The target is a DUF1508 domain-containing protein from Oceanospirillales: MPFTFEISPAEQGLQHFRLLDGQGNTLILGGEYETKELTESVIQKVRVGSMMSQFIAKCATPDGGMFFVIKDESGTVLAKSELFENEMDFNNTLHKVRESACIAQISYS

The starting binder is a nanobody: QVQLVESGGGLVQAGGSLRLSCAASGFGERILYMAWYRQAPGKEREWVAAIRVKDGSTKYADSVKGRFTISRDNAKNTVYLQMNSLKPEDTAVYYCYVFTFRDYWGQGTQVTVSA

The predicted pose of the binder on its target:
Amino acid sequence: MPFTFEISPAEQGLQHFRLLDGQGNTLILGGEYETKELTESVIQKVRVGSMMSQFIAKCATPDGGMFFVIKDESGTVLAKSELFENEMDFNNTLHKVRESACIAQISYS
Amino acid sequence: QVQLVESGGGLVQAGGSLRLSCAASGFGERILYMAWYRQAPGKEREWVAAIRVKDGSTKYADSVKGRFTISRDNAKNTVYLQMNSLKPEDTAVYYCYVFTFRDYWGQGTQVTVSA
């Protein structure tokens, strides 16, 4: 199954998105936005940013977990990946996201 | 509205036990990781323990390994910290932390361990 950006309701009338793999696992978590249209525009920036290494940064949690973020041109974080315990899983997922996010379709739940 | 509320703190003698709770409510986002931090007077906030929601795996700071246990109740959306064999060095304000797209912190609960 293909990768999919899923837009879904958040609290207080807000919308959020996730990037899902073909098995339904969350690869990237987006923020909360006032409208579906704004959420879609952020997804488009994530699609573009996922292809460009300068918009991607590797981060760590204090317990040694790894994640990456995708940023826009101003440096604003648009999405966070899941947490990884090892570098192989981090790199494999980042590679998949960079190859597939740009062509992932949007679904609504 | 997102809220994290810690409870279970208090005064205890060295060697004693306490169980902290952090009740999470109002999350519309998927929670990926929950943790406890602590801050002693005049010191920086330090990480204590974490649990990953995806697979339930846990990690601990070296200073608390074997004495503290983090756990989670999915049905109540609550994370716990069981603290055994407490030492005066464990005296601190303990904060609940939730990792989603945004960082969320609780208000803190005081733990005081007397000699």

Both chains are numbered sequentially, with no antibody numbering scheme. All structures and outcomes here are computed, and none has been checked by experiment.

The site spans several strands and loops of the target. In the starting model, the binder's CDR3 lies along the target's Val77 to Lys80, forming backbone hydrogen bonds with Lys80, and also reaches Phe67 and the stretch from Leu29 to Gly31. CDR1 touches the target's Leu29, Asp63, Glu82 and Leu83, while CDR2 faces Asp63 and Glu85. The framework residues Tyr37 and Trp47 rest against the target's Pro62. The starting design serves as the current lead until a mutant improves on it.

The first mutant carries R52K. The binder's Arg52, in CDR2, forms salt bridges with the target's Asp63 and Glu85. The edit is computed to be unfavorable. The model finds no reliable pose for it, although the positive charge is kept. Arginine's broad guanidinium group can probably span the acids in a way that lysine's single amino group cannot.

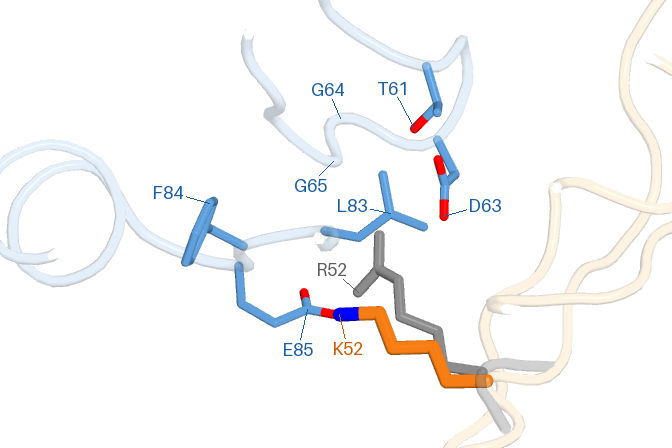
R52K near the target's Asp63, Leu83 and Glu85, with the old side chain in gray, the new one in orange and target residues in blue. Each close-up shows one of several predicted models, with close polar atoms joined by dashes; the text follows the consensus of the predictions, so the two can differ.

K59H replaces a CDR2 lysine that only grazes the target's Asp63. This mutant is predicted to bind better and becomes the current lead. His59 packs against Asp63, and the binder's Arg52 gains a hydrogen bond to that residue's backbone, while packing of Tyr37 on the target's Pro62 and of Phe99 on its Leu83 is lost. A compact ring may settle against this loop more readily than a long, flexible chain.

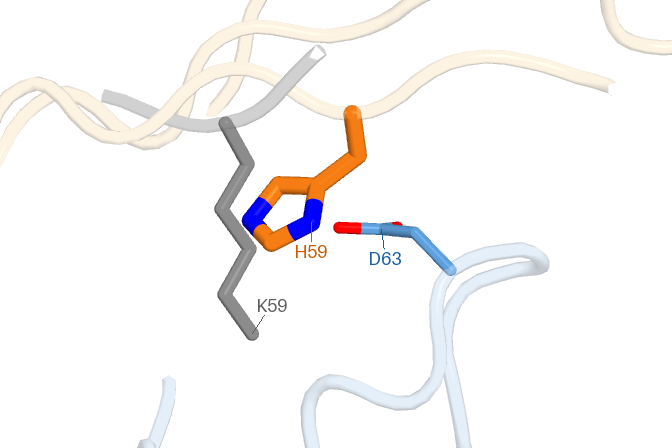
K59H beside the target's Asp63.

In CDR1, E29N neutralizes a glutamate that sits near a like charge, the target's Glu32. The predicted effect is negligible, and the lead stays as it is. Asn29 makes no lasting contact. Elsewhere, Phe99 regains the target's Leu83 and Arg52 loses its hydrogen bond to the Asp63 backbone. Any repulsion here seems to cost little, perhaps because water screens it.

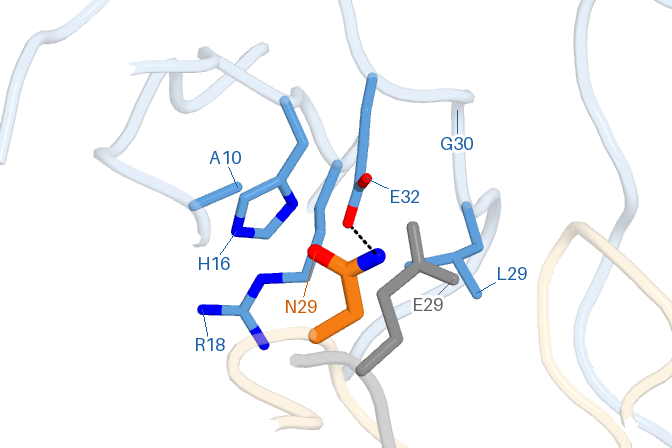
E29N with the target's His16, Arg18, Leu29 and Glu32.

G28A adds a methyl group next door, where the binder's glycine brushes the target's Glu11 and His16. By the model, binding is about as likely as before, so the edit is not kept. Ala28 has no steady partner, and the pose shifts. The binder's Glu29 and Phe101 now pack on the target's Leu29, and Phe101 trades Gly30 and Gly31 for Thr26 as well, while Arg52 loses its salt bridge to Glu85. These gains and losses appear to cancel.

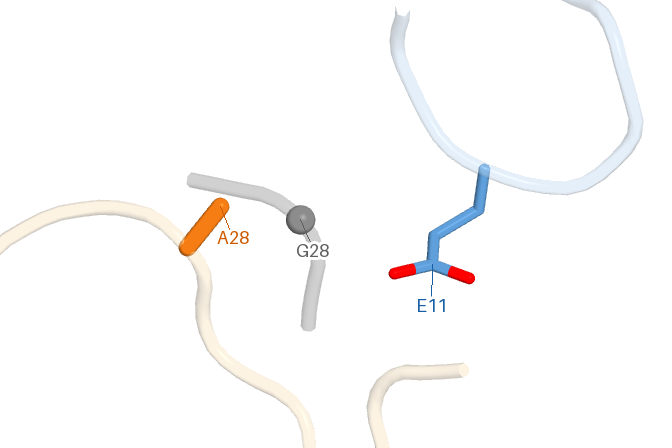
G28A near the target's Glu11.

F99E puts an acid in CDR3, where Phe99 packs against the target's Phe67 and Lys80. The predicted effect is strongly negative. No dependable pose emerges, despite the chance of pairing with Lys80. The likely cost is stripping water from a charged group next to an aromatic ring.

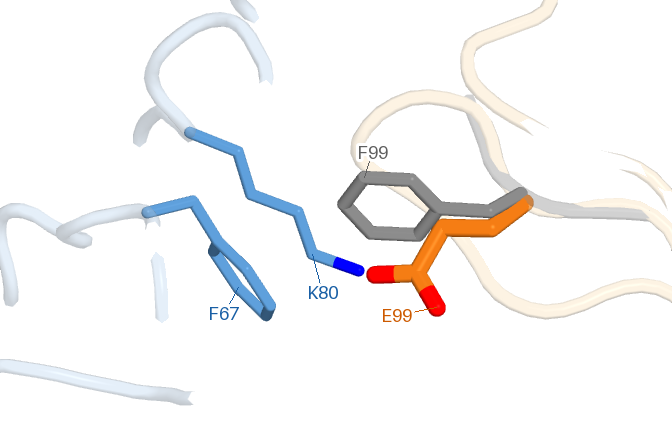
F99E, laid onto the lead's pose, with the target's Phe67 and Lys80.

Further along CDR3, R102N shortens an arginine that lightly touches the target's Glu32 and Lys80. The computed outcome is essentially unchanged, and the lead is retained. Asn102 still grazes Lys80. The contacts of Tyr37 with the target's Pro62 and of Phe99 with its Leu83 return, and Arg52 loses its hydrogen bond to the Asp63 backbone. The arginine at 102 evidently contributes little.

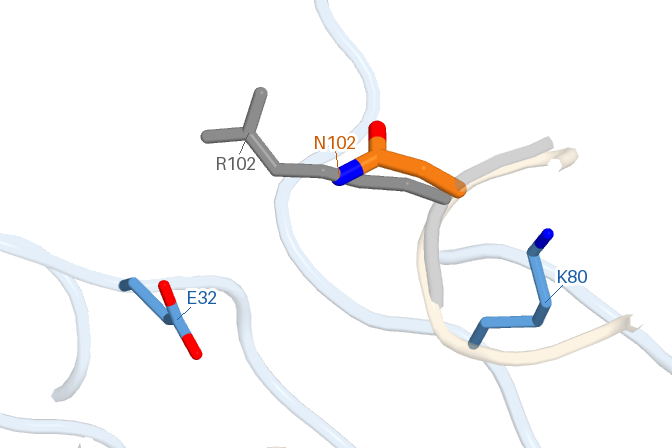
R102N near the target's Glu32 and Lys80.

F99K places a positive charge where the binder's phenylalanine meets the target's Phe67 and Lys80. This mutant is far less likely to bind, by the model, which cannot place it with confidence. Lysine may be repelled by Lys80, but since glutamate fares badly too, the simpler inference is that this spot needs a nonpolar side chain.

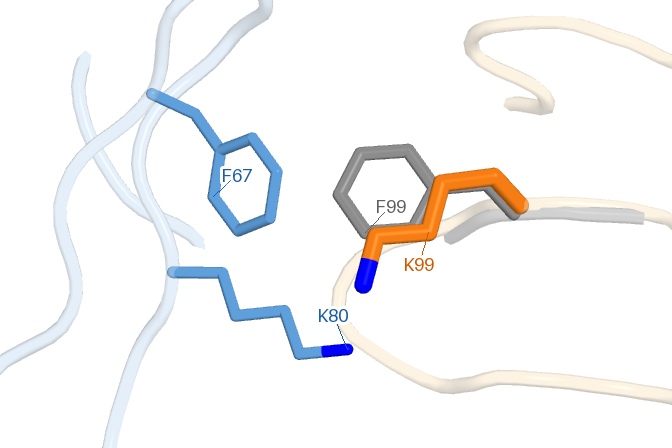
F99K, laid onto the lead's pose, with the target's Phe67 and Lys80.

A50P alters a CDR2 alanine in slight contact with the target's Asp63. The edit is computed to be highly unfavorable, and no convincing pose is found. So light a contact hardly explains this. Proline lacks an amide hydrogen and restricts the backbone, so it may distort the strand leading to the binder's Arg52.

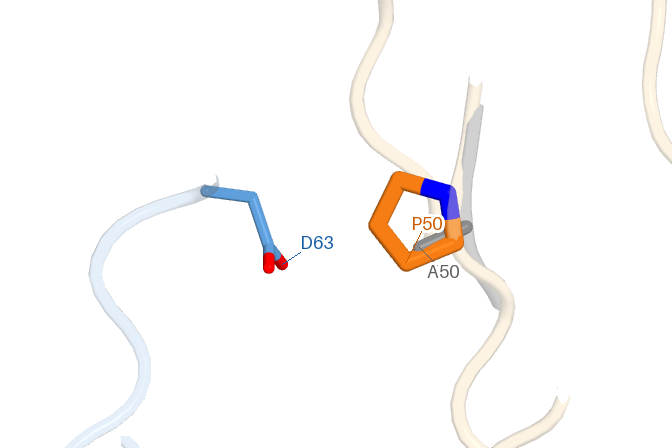
A50P, laid onto the lead's pose, with the target's Asp63.

Y33F removes the hydroxyl from a CDR1 tyrosine that packs on the target's Thr61, Asp63 and Leu83 and hydrogen bonds to Asp63. The mutant is predicted to bind much worse. It has no well-defined pose even though the ring remains, which suggests that the hydroxyl's bond to Asp63 helps anchor the interface.

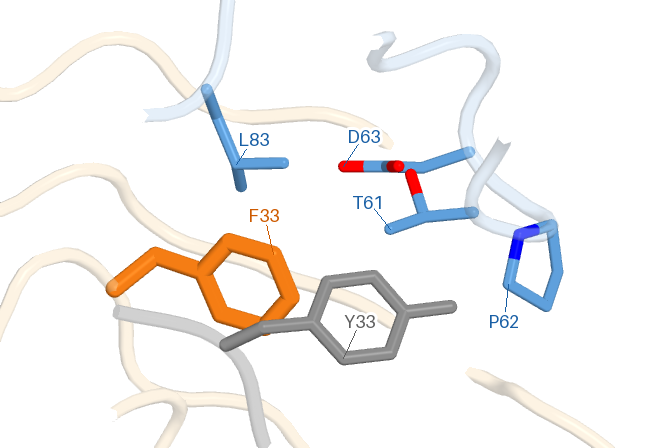
Y33F among the target's Thr61, Pro62, Asp63 and Leu83.

F99L exchanges the binder's ring against the target's Phe67 and Lys80 for a smaller, branched hydrocarbon. The predicted effect is strongly positive, and this mutant takes over as the current lead, with His59 retained. Leu99 packs on Phe67 but no longer on Lys80, so the contacts alone do not account for the gain. Leucine may supply the nonpolar surface that glutamate and lysine could not, while fitting the space more easily than phenylalanine.

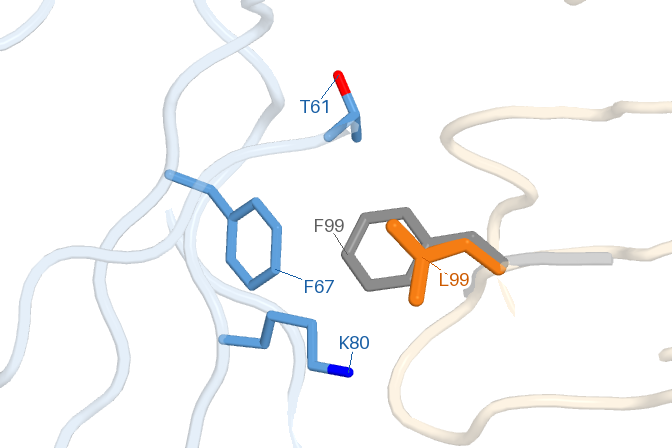
F99L with the target's Thr61, Phe67 and Lys80.

T100V swaps a hydroxyl for a methyl group in CDR3, where Thr100 makes a backbone hydrogen bond to the target's Lys80. By the model, binding becomes much less likely. Val100 only brushes Lys80, and a new salt bridge from the binder's Lys54 to the target's Glu82 does not compensate. Valine has the same backbone and nearly the same shape, so threonine's hydroxyl may help hold the loop in position for the bond.

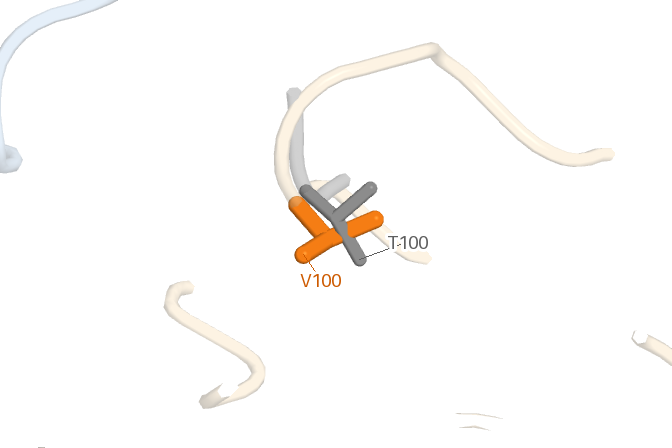
Close-up of T100V, with no target residue near enough to be drawn.

S57R introduces a long, basic side chain at a CDR2 serine with no steady target contact. The mutant is predicted to bind worse. Arg57 packs on the target's Glu85 and forms a salt bridge with it, and His59 gains a hydrogen bond to the same acid. However, Arg52 loses its bond to the Asp63 backbone and Leu99 leaves the target's Phe67. The new pairing seems to come at the expense of more useful contacts.

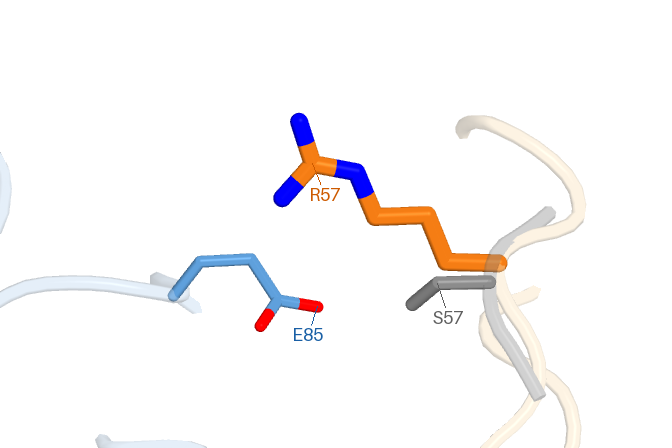
S57R beside the target's Glu85.

Y33R offers the target's Asp63 a positive partner in place of the tyrosine that hydrogen bonds to it and packs on Thr61 and Leu83. The edit is computed to be very unfavorable. Arg33 keeps that packing and forms a salt bridge with Asp63, on which the binder's Ala50 now packs, but Leu99 loses Phe67. Taken with Y33F, this implies that the position needs a rigid ring and a hydrogen bond donor together.

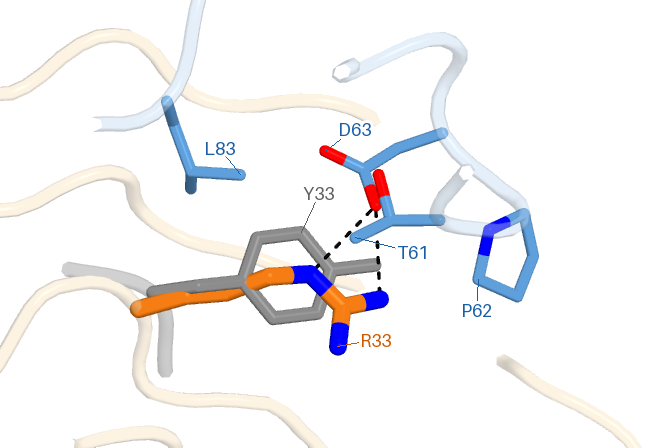
Y33R among the target's Thr61, Pro62, Asp63 and Leu83.

K54S trims a CDR2 lysine that lightly touches the target's Glu82 and Leu83. The predicted effect is negative. Ser54 only skims Leu83, and no firm contact is lost. The lysine may provide a longer-range attraction to this acidic part of the target.

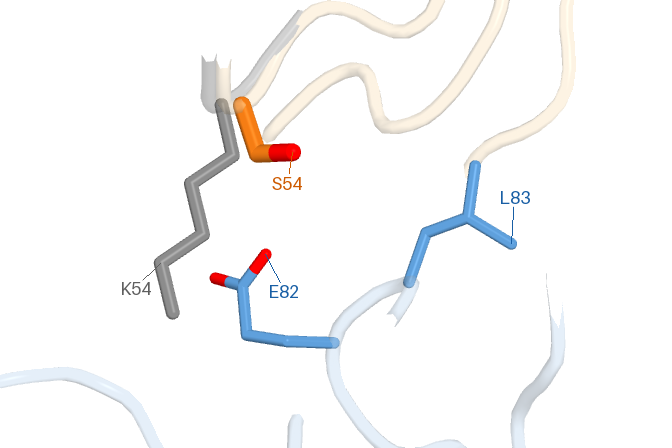
K54S near the target's Glu82 and Leu83.

S57P puts a rigid ring in place of the binder's Ser57, which has no regular partner in the lead. This mutant is less likely to bind, by the model. Pro57 grazes the target's Glu85, and the salt bridge from the binder's Asp103 to the target's Lys80 disappears. Together with S57R, the result suggests that a small, adaptable residue disturbs the binding geometry least.

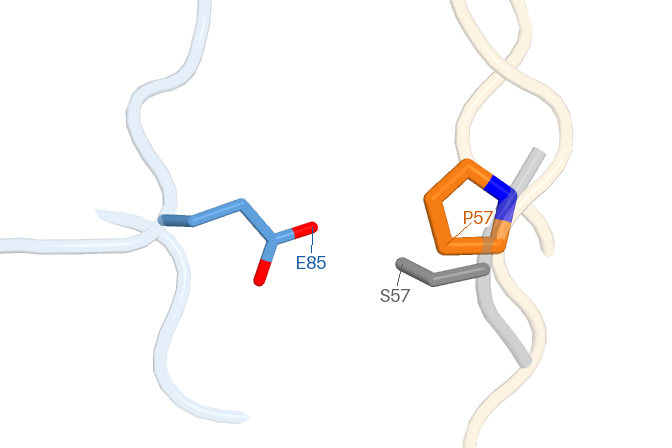
S57P beside the target's Glu85.

F101E changes the CDR3 phenylalanine that packs on the target's Gly30, Gly31, Val77, Leu78 and Ala79 and makes a backbone hydrogen bond to Lys80. The mutant is predicted to bind far worse, and the model settles on no trustworthy pose. Glycines and aliphatic residues offer a surface suited to a flat ring, and a carboxylate probably can neither cover it nor find a partner there.

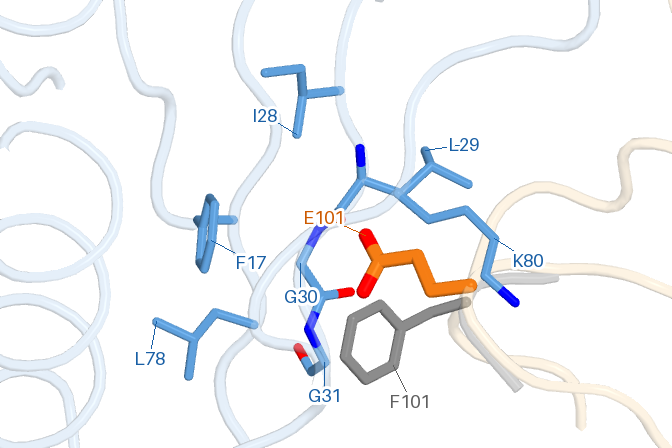
F101E, laid onto the lead's pose, with the target's Leu29, Gly30, Gly31, Leu78 and Lys80.

D55G removes a CDR2 aspartate that lies close to a like charge, the target's Glu85. The edit is computed to be favorable and joins the current lead. Gly55 hardly touches Glu85, but the binder's Ser57 now hydrogen bonds to it. Relief of repulsion likely lets the loop approach, and glycine's flexibility may help.

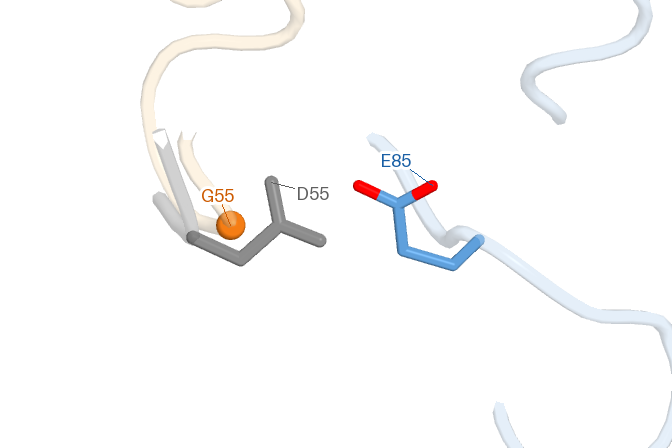
D55G near the target's Glu85.

The best design overall combines K59H, F99L and D55G. It is predicted to bind far better than the starting nanobody, with a confidently modelled interface: QVQLVESGGGLVQAGGSLRLSCAASGFGERILYMAWYRQAPGKEREWVAAIRVKGGSTHYADSVKGRFTISRDNAKNTVYLQMNSLKPEDTAVYYCYVLTFRDYWGQGTQVTVSA

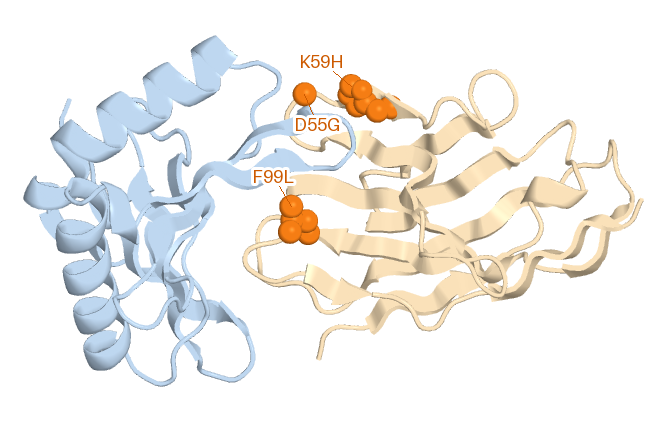
The final complex, with the target in pale blue, the binder in pale orange and the side chains that differ from the start as orange spheres.

Against this target, the predictions favor a binder that grips a nonpolar surface and an acidic patch at once. In CDR3, they favor leucine at 99 against the target's Phe67, threonine at 100 for the backbone bond to Lys80, and phenylalanine at 101 over Gly30, Gly31 and Val77 to Ala79. Facing the target's Asp63 and Glu85, they favor tyrosine at 33, arginine at 52 and histidine at 59, supported by glycine at 55, a small hydrogen-bonding serine at 57 and lysine at 54. The binder's positions 28, 29 and 102 tolerate the edits tried without gaining from them.

The modelled results argue against charge at 99, an acid at 101 or 55, proline at 50 or 57, and loss of the hydroxyl at 33 or 100. They also caution against adding arginine merely because a target acid is near, since the new salt bridges at 33 and 57 each come with lost packing on Phe67 and weaker predicted binding.